A nanobody against a Bacillaceae cupin domain-containing protein

The surface we are looking at is made almost entirely of loops. One is rich in proline, and beside it lie an isoleucine and a scattering of charged and polar side chains. This patch belongs to our target, a cupin domain-containing protein from Bacillaceae, and the binder that covers it is a nanobody.

Here is the target: MTIKKAEESQTFNDARFTKNILFKEEGTTAFILNFLPGQTLPPHPHPGAHVYLFVMEGSGICTIDNEKHDISAKDVIHCEDKQILSVENNGHAPLSIYVVLAKKS

And here is the starting nanobody: QVQLQESGGGLVQAGGSLRLSCAASGSWYPYTAQGWYRQAPGKQREFVAISYMKESVEAGSVKGRFTISRDNAKNTVYLQMNSLEPEDTAVYYCNVVQLWGIYWGQGTQVTVSA

Computed backbone of the complex, before any changes:
């Protein structure tokens, strides 16, 4: 059993979003993405893996296959392995998202 | 694994067009994404375009001017660049995203003169 304090991985960089890995196991990776206002995760596919996102704090836009969705704290999002995901912090406060990549069997 | 070779870069006057090609060799996987990034001097590498499955996405700064396309029979992705501006001057990198990794080409220089 391993317990980590998520807030210790909410670190930010003025130049670009940050990615802090919490757990890396066979077939799964869990991490936190952190965005200052205006920062983005560019369109990125995850071949062979499901992507589960939980918005910890803040708000923004999540785009899946050119369809934009407003997201905010406590939203849970699923991106399939055949889709293109991007994220933008279009607000005025920091955005943090917990992410799990799960390889398909 | 996958080796990538970019071509089609060069010097062009503003308002002109170029077509970049990226030929991939090695193992093809049906769920392979192919895309383009660019890096201008003194700047970070930035996203340009991606093609994956039935979808294509171009960065906002190039939308309407650049178009990504694929030829799966030749394992090649193209970037058609129209209405080029001096700000498009950069090294353009092809990339491929697969289940086990991300692969990058060595880059091709595009220079747009006023």
């Amino acid at each position: 059993m391993t317990i980590k304090k998520a807030e210790e991985s909410q670190t930010f960089n003025d130049a670009r979003f940050t990615k802090n890995i919490l757990f890396k196991e066979e077939g799964t990776t869990a991490f936190i993405l952190n965005f200052l206002p205006g920062q983005t995760l560019p369109p990125h596919p995850h071949p062979g893996a499901h992507v589960y996102l939980f918005v910890m704090e803040g708000s923004g836009i999540c785009t899946i296959d050119n369809e934009k969705h407003d997201i905010s704290a406590k939203d849970v999002i699923h991106c399939e392995d055949k889709q293109i995901l991007s994220v933008e912090n279009n607000g005025h406060a920091p955005l943090s998202i917990y992410v799990v990549l799960a390889k398909k069997s | 694994q996958v080796q990538l070779q970019e071509s089609g870069g060069g010097l062009v006057q503003a308002g002109g067009s170029l077509r970049l090609s990226c030929a991939a060799s090695g193992s093809w996987y049906p769920y392979t994404a192919q895309g383009w990034y660019r890096q201008a001097p003194g700047k970070q590498r930035e996203f340009v375009a991606i093609s994956y499955m039935k979808e294509s996405v171009e960065a906002g700064s190039v939308k309407g001017r650049f178009t990504i396309s694929r030829d799966n029979a030749k394992n090649t992705v193209y970037l058609q660049m129209n209405s080029l501006e001096p700000e498009d001057t950069a090294v353009y990198y092809c990339n491929v995203v697969q289940l086990w990794g991300i692969y990058w080409g060595q880059g091709t220089q595009v220079t747009v003169s006023a």

Every structure and binding outcome that follows is a computational estimate, and none has been measured. Numbering runs sequentially along each chain and follows no antibody scheme.

At the start, the binder's CDR2 lies across target P43, P45, P47 and the stretch from D81 to I84. CDR1 meets target P45 and K82, CDR3 reaches P45, P47 and G48, and framework F47 rests against target P42 and P43. Each trial modifies the best design so far, the current lead, and is compared with it.

Trial 1 makes S56L and V57Y in CDR2, and it ranks worse. In the lead, S56 has a backbone hydrogen bond with target N66, and V57 nestles against target P43 and I84. The variant cannot be placed reliably, so crowding by the larger side chains is only a guess.

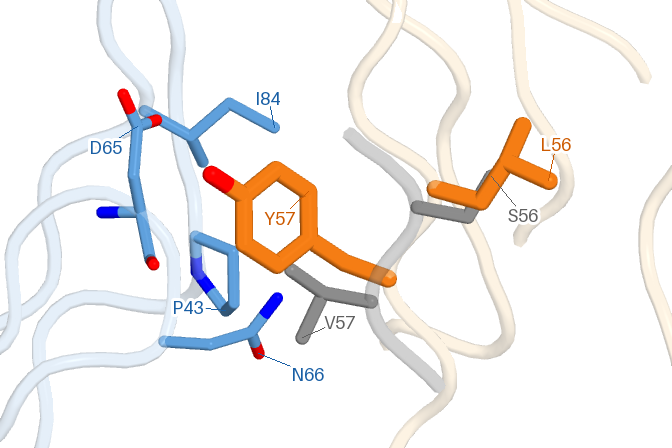
S56L and V57Y are laid onto the earlier pose near target P43, D65, N66 and I84, with old side chains gray, new ones orange and target residues blue. Each close-up shows one of several predicted models, with close polar atoms joined by dashes; the discussion ignores those that don't recur across predictions.

Trial 2, Y52H in CDR2 with L99A in CDR3, underperforms in silico. Y52 spans target P45, P47 and D81 through I84, hydrogen bonding to the D81 backbone, while L99 touches target G48. No dependable pose emerges, but both mutations shed nonpolar surface, which may be the cost.

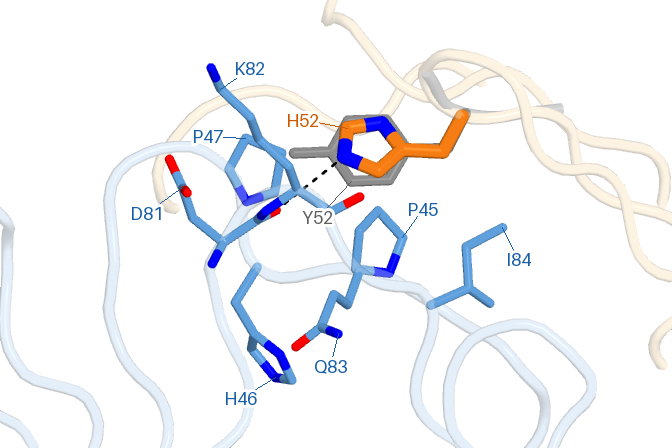
Y52H is shown among target P45, P47 and D81 through I84.

Trial 3 combines Y52F with S56T and ranks far worse. Phenylalanine lacks the hydroxyl that can bond to target D81, and threonine adds a branch beside target N66. With no trustworthy structure, the contacts do not explain so large a drop from such mild changes.

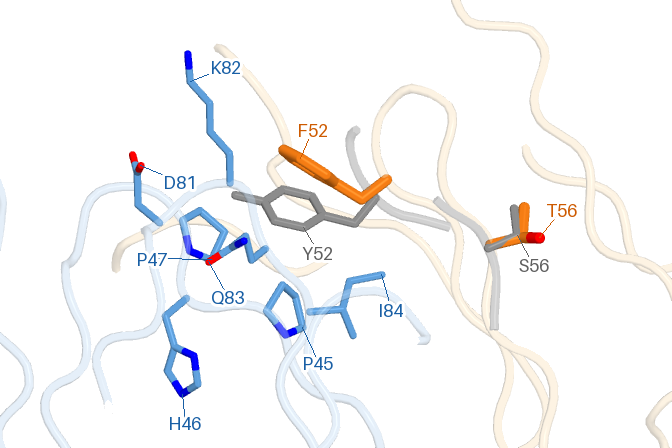
Y52F and S56T are overlaid on the earlier pose, with target P45, P47, D81 and K82.

In trial 4, Y31D in CDR1 and V97Q in CDR3 make binding far less likely, by the model. Y31 leans on target K82, and V97 on target P45 and P47. The new arrangement is uncertain, though polar replacements plausibly suit those carbon-rich surfaces poorly.

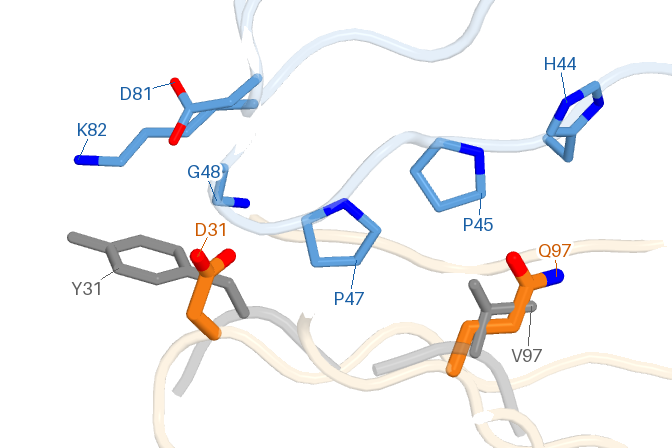
Y31D and V97Q appear beside target P45, P47 and K82.

Trial 5 brings S56Y and Q98T, and it underperforms badly in silico. Before the change, S56 bonds to target N66, and Q98 in CDR3 only grazes target P47. The variant has no convincing placement, so the cause stays open.

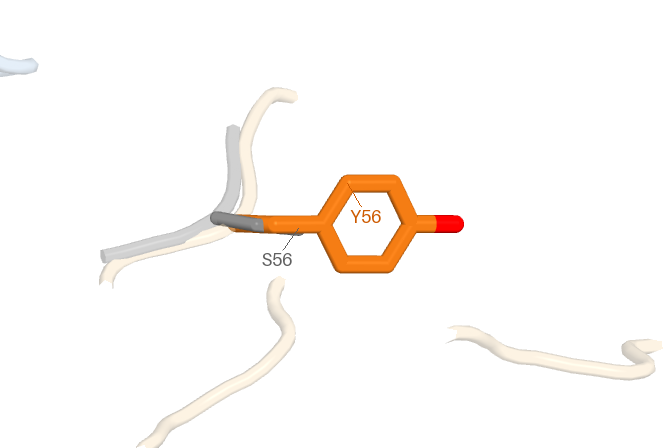
S56Y is laid onto the earlier pose, with no target residue close enough to draw.

Trial 6 introduces E55K and V57Q in CDR2, a pair expected to enhance affinity. E55 holds a negative charge close to another, target D65. K55 turns that into a salt bridge and also hydrogen bonds to the backbone of target K82. Q57 keeps the contacts with target P43 and I84 and adds N66.

Elsewhere, L99 gains target K103, while Y52 loses target Q83 and S56 gives up its hydrogen bond. Replacing repulsion with attraction is an appealing explanation, but the mutations come together and neither can take the credit alone. Both enter the current lead.

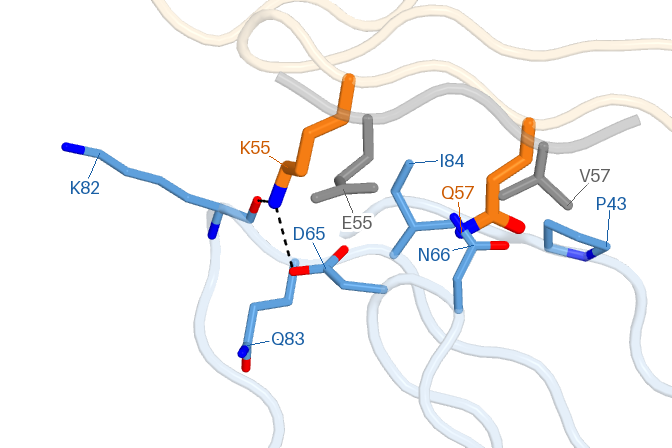
E55K and V57Q are shown with target P43, D65, N66, K82 and I84.

With I50R in CDR2 and V97I in CDR3, trial 7 ranks far worse. I50 sits against target P45 and I84, and V97 against target P45 and P47. A long, charged arginine may be hard to accommodate on that nonpolar surface, though there is no reliable pose to check.

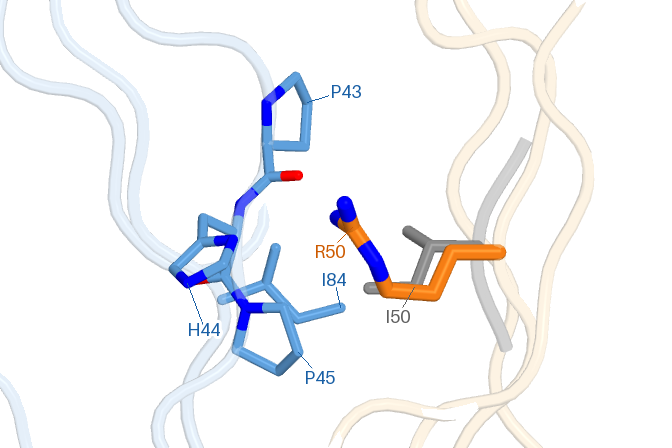
I50R is superimposed on the earlier pose near target P43, H44, P45 and I84.

Trial 8 pairs S56T with V97I and outperforms the lead in silico. T56 just brushes target N66, as serine does, and I97 retains target P45 and P47. The extra carbon could improve the fit, but these unchanged contacts do not explain the gain. Both mutations carry forward, and I50R now looks the likelier problem in trial 7.

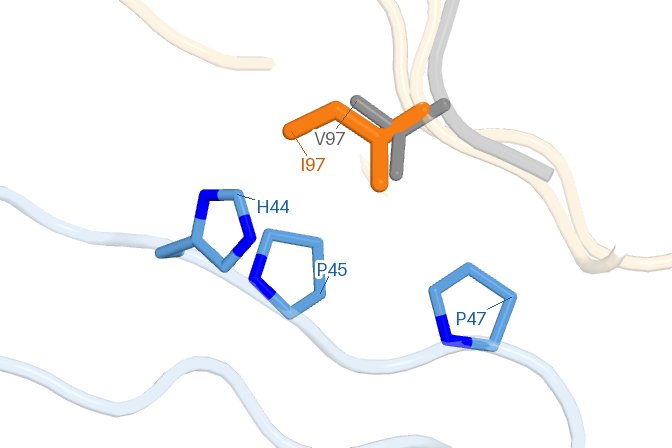
V97I is seen against target H44, P45 and P47.

Trial 9, Y31D with Y52F, ranks about the same, so the current lead stays. D31 loses the tyrosine's contact with target K82 and scarcely reaches P47. F52 lets go of target D81 but still covers P45, P47, K82 and I84. In this background, the hydrogen bond from position 52 seems dispensable.

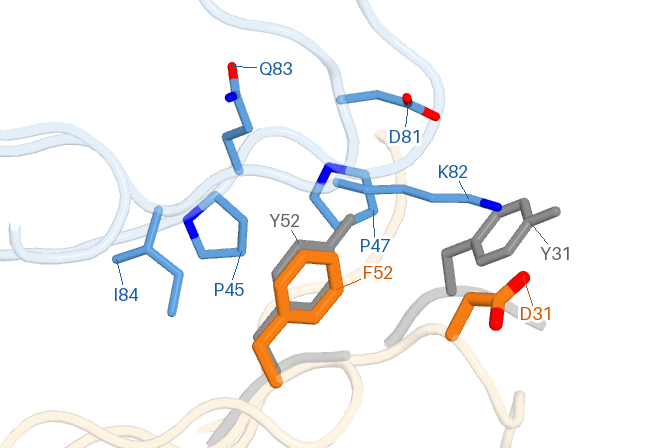
Y31D and Y52F appear with target P45, P47, D81, K82 and I84.

In trial 10, Y52F and M53L make the design more likely to bind, by the model. F52 again gives up target D81 and keeps its other contacts, and L53 takes methionine's place against target K82. Around them, Y31 gains target P47 and a hydrogen bond to D81, I50 gains target P43, and Q57 loses target I84.

Y31 may therefore be supplying the polar partner that position 52 no longer offers. The pair joins the current lead, which now holds both mutations from trial 3. Their effect evidently depends on the surrounding sequence.

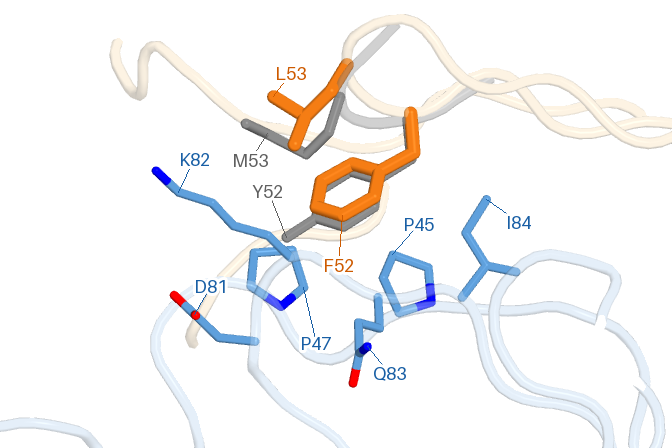
Y52F and M53L are shown beside target P45, P47, D81, K82 and I84.

Trial 11 makes F52K and L53G, which are expected to reduce affinity sharply. The lead's ring covers target P45, P47, K82 and I84, with L53 also on K82. No pose is dependable, but lysine would bring a like charge toward target K82, and glycine leaves no side chain to rest there.

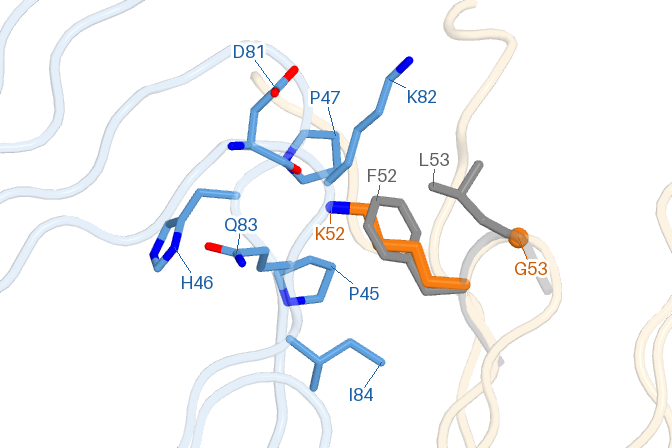
F52K and L53G are laid onto the earlier pose by target P45, P47, K82 and I84.

Trial 12 changes CDR3 with I97W and L99D, and it ranks worse. Where I97 now touches target P47, W97 reaches H44 and P45 as well. Binder I50 picks up target P45, and binder W100 picks up target G27 and A49. D99, however, loses target G48 and K103 and finds no lasting partner. That loss may outweigh the gains, or the tryptophan may fit awkwardly despite its reach.

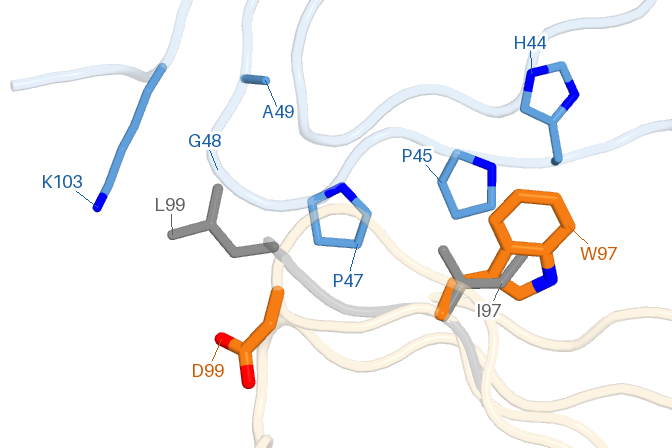
I97W and L99D appear among target H44, P45, P47, G48, A49 and K103.

F52Q and I97M, in trial 13, underperform by a wide margin in silico. Both original side chains meet target P47, and F52 extends to P45, K82 and I84. The new contacts are unclear, but flexible chains, one of them polar, may match the rigid prolines less well.

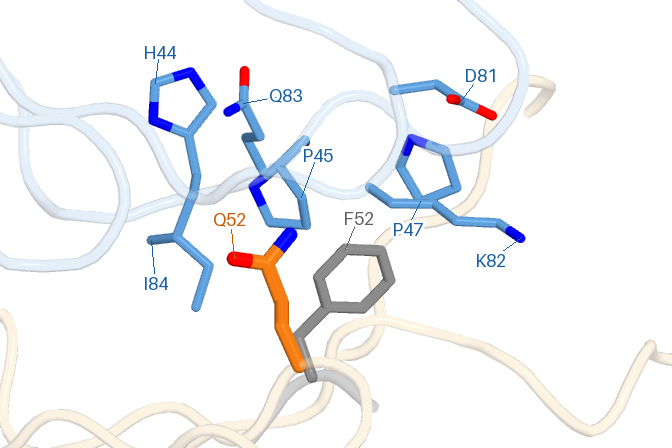
F52Q is overlaid on the earlier pose near target P45, P47, K82 and I84.

Trial 14 carries F52I and Q98M and ranks far worse, with no settled pose. Q98 only skims target P47, so suspicion falls on the loss of the broadly engaged F52. Isoleucine is hydrophobic too, which suggests that shape matters here.

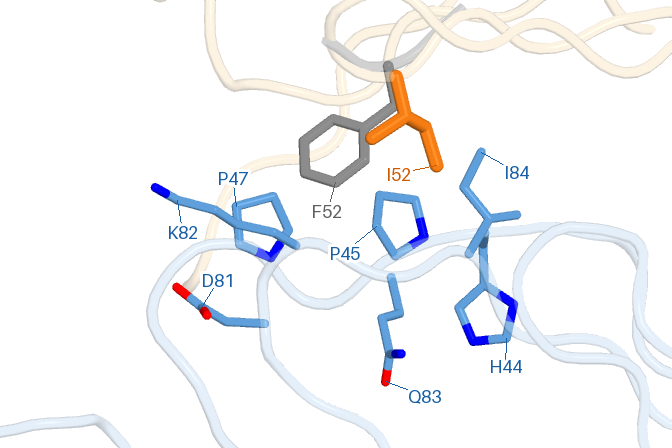
F52I is set onto the earlier pose beside target P45, P47, K82 and I84.

For trial 15, F52V and L99F leave binding much less likely, by the model. Valine is probably too short to stretch from the target's prolines to its K82 and I84, and a ring at 99 might crowd target G48 and K103. Lacking a credible pose, we cannot separate the two.

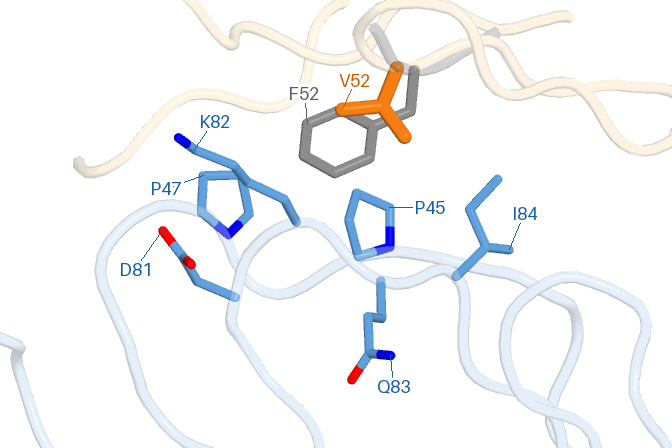
F52V is shown with target P45, P47, K82 and I84.

Trial 16, Y31W with I50V, is expected to reduce affinity. W31 keeps target P47 but loses K82 and the hydrogen bond to D81, while V50 still meets target P43. The visible losses point toward position 31, although the smaller valine may contribute.

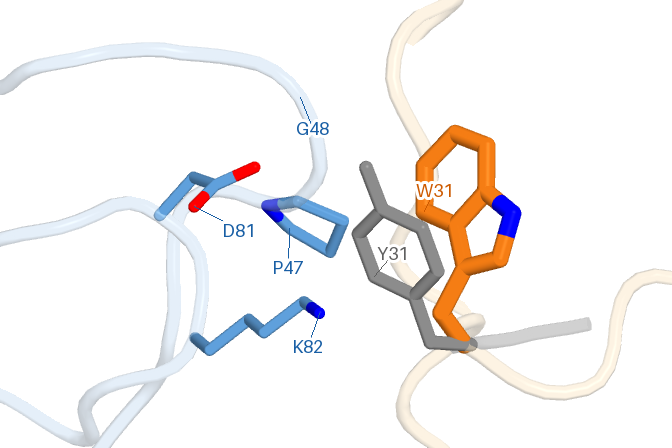
Y31W appears next to target P47, G48, D81 and K82.

Trial 17 combines Y31F and F52N, and it falls far below the lead in silico. F31 lacks a hydroxyl to offer target D81, and N52 puts a small amide where a ring covers the target's prolines. Either could matter, and the variant's placement is too uncertain to say more.

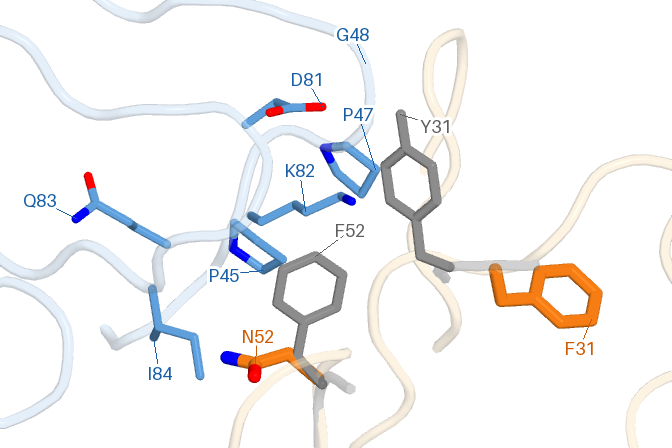
Y31F and F52N are laid onto the earlier pose among target P45, P47, D81 and K82.

The best design overall is thus the one from trial 10, carrying Y52F, M53L, E55K, S56T, V57Q and V97I. It ranks far better than the start, and its interface is predicted with moderate confidence.

Here is its sequence: QVQLQESGGGLVQAGGSLRLSCAASGSWYPYTAQGWYRQAPGKQREFVAISFLKKTQEAGSVKGRFTISRDNAKNTVYLQMNSLEPEDTAVYYCNVIQLWGIYWGQGTQVTVSA

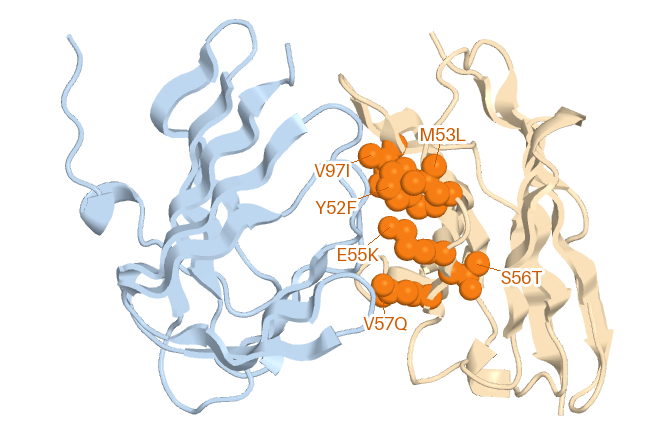
The whole final complex shows the target in pale blue and the binder in pale orange, with side chains that differ from the start as orange spheres.

So what does this target want from a binder? The predictions favor an aromatic ring at binder position 52, phenylalanine or tyrosine, spread over target P45, P47, K82 and I84. They favor largely nonpolar support around it: A33, Y37, F47, I50 and I97 along the target's prolines, L53 on target K82, and L99 against target G48 and K103. For polar partners, they favor a tyrosine at 31 bonding to target D81, a lysine at 55 facing target D65, and a glutamine at 57 beside target P43 and N66.

They disfavor replacing the ring at 52 with an aliphatic or strongly polar side chain, placing bulky residues at 56, and putting charge at 50 or 99. Each of these preferences is inferred from paired mutations, so treat it as a guide that can shift with its neighbors.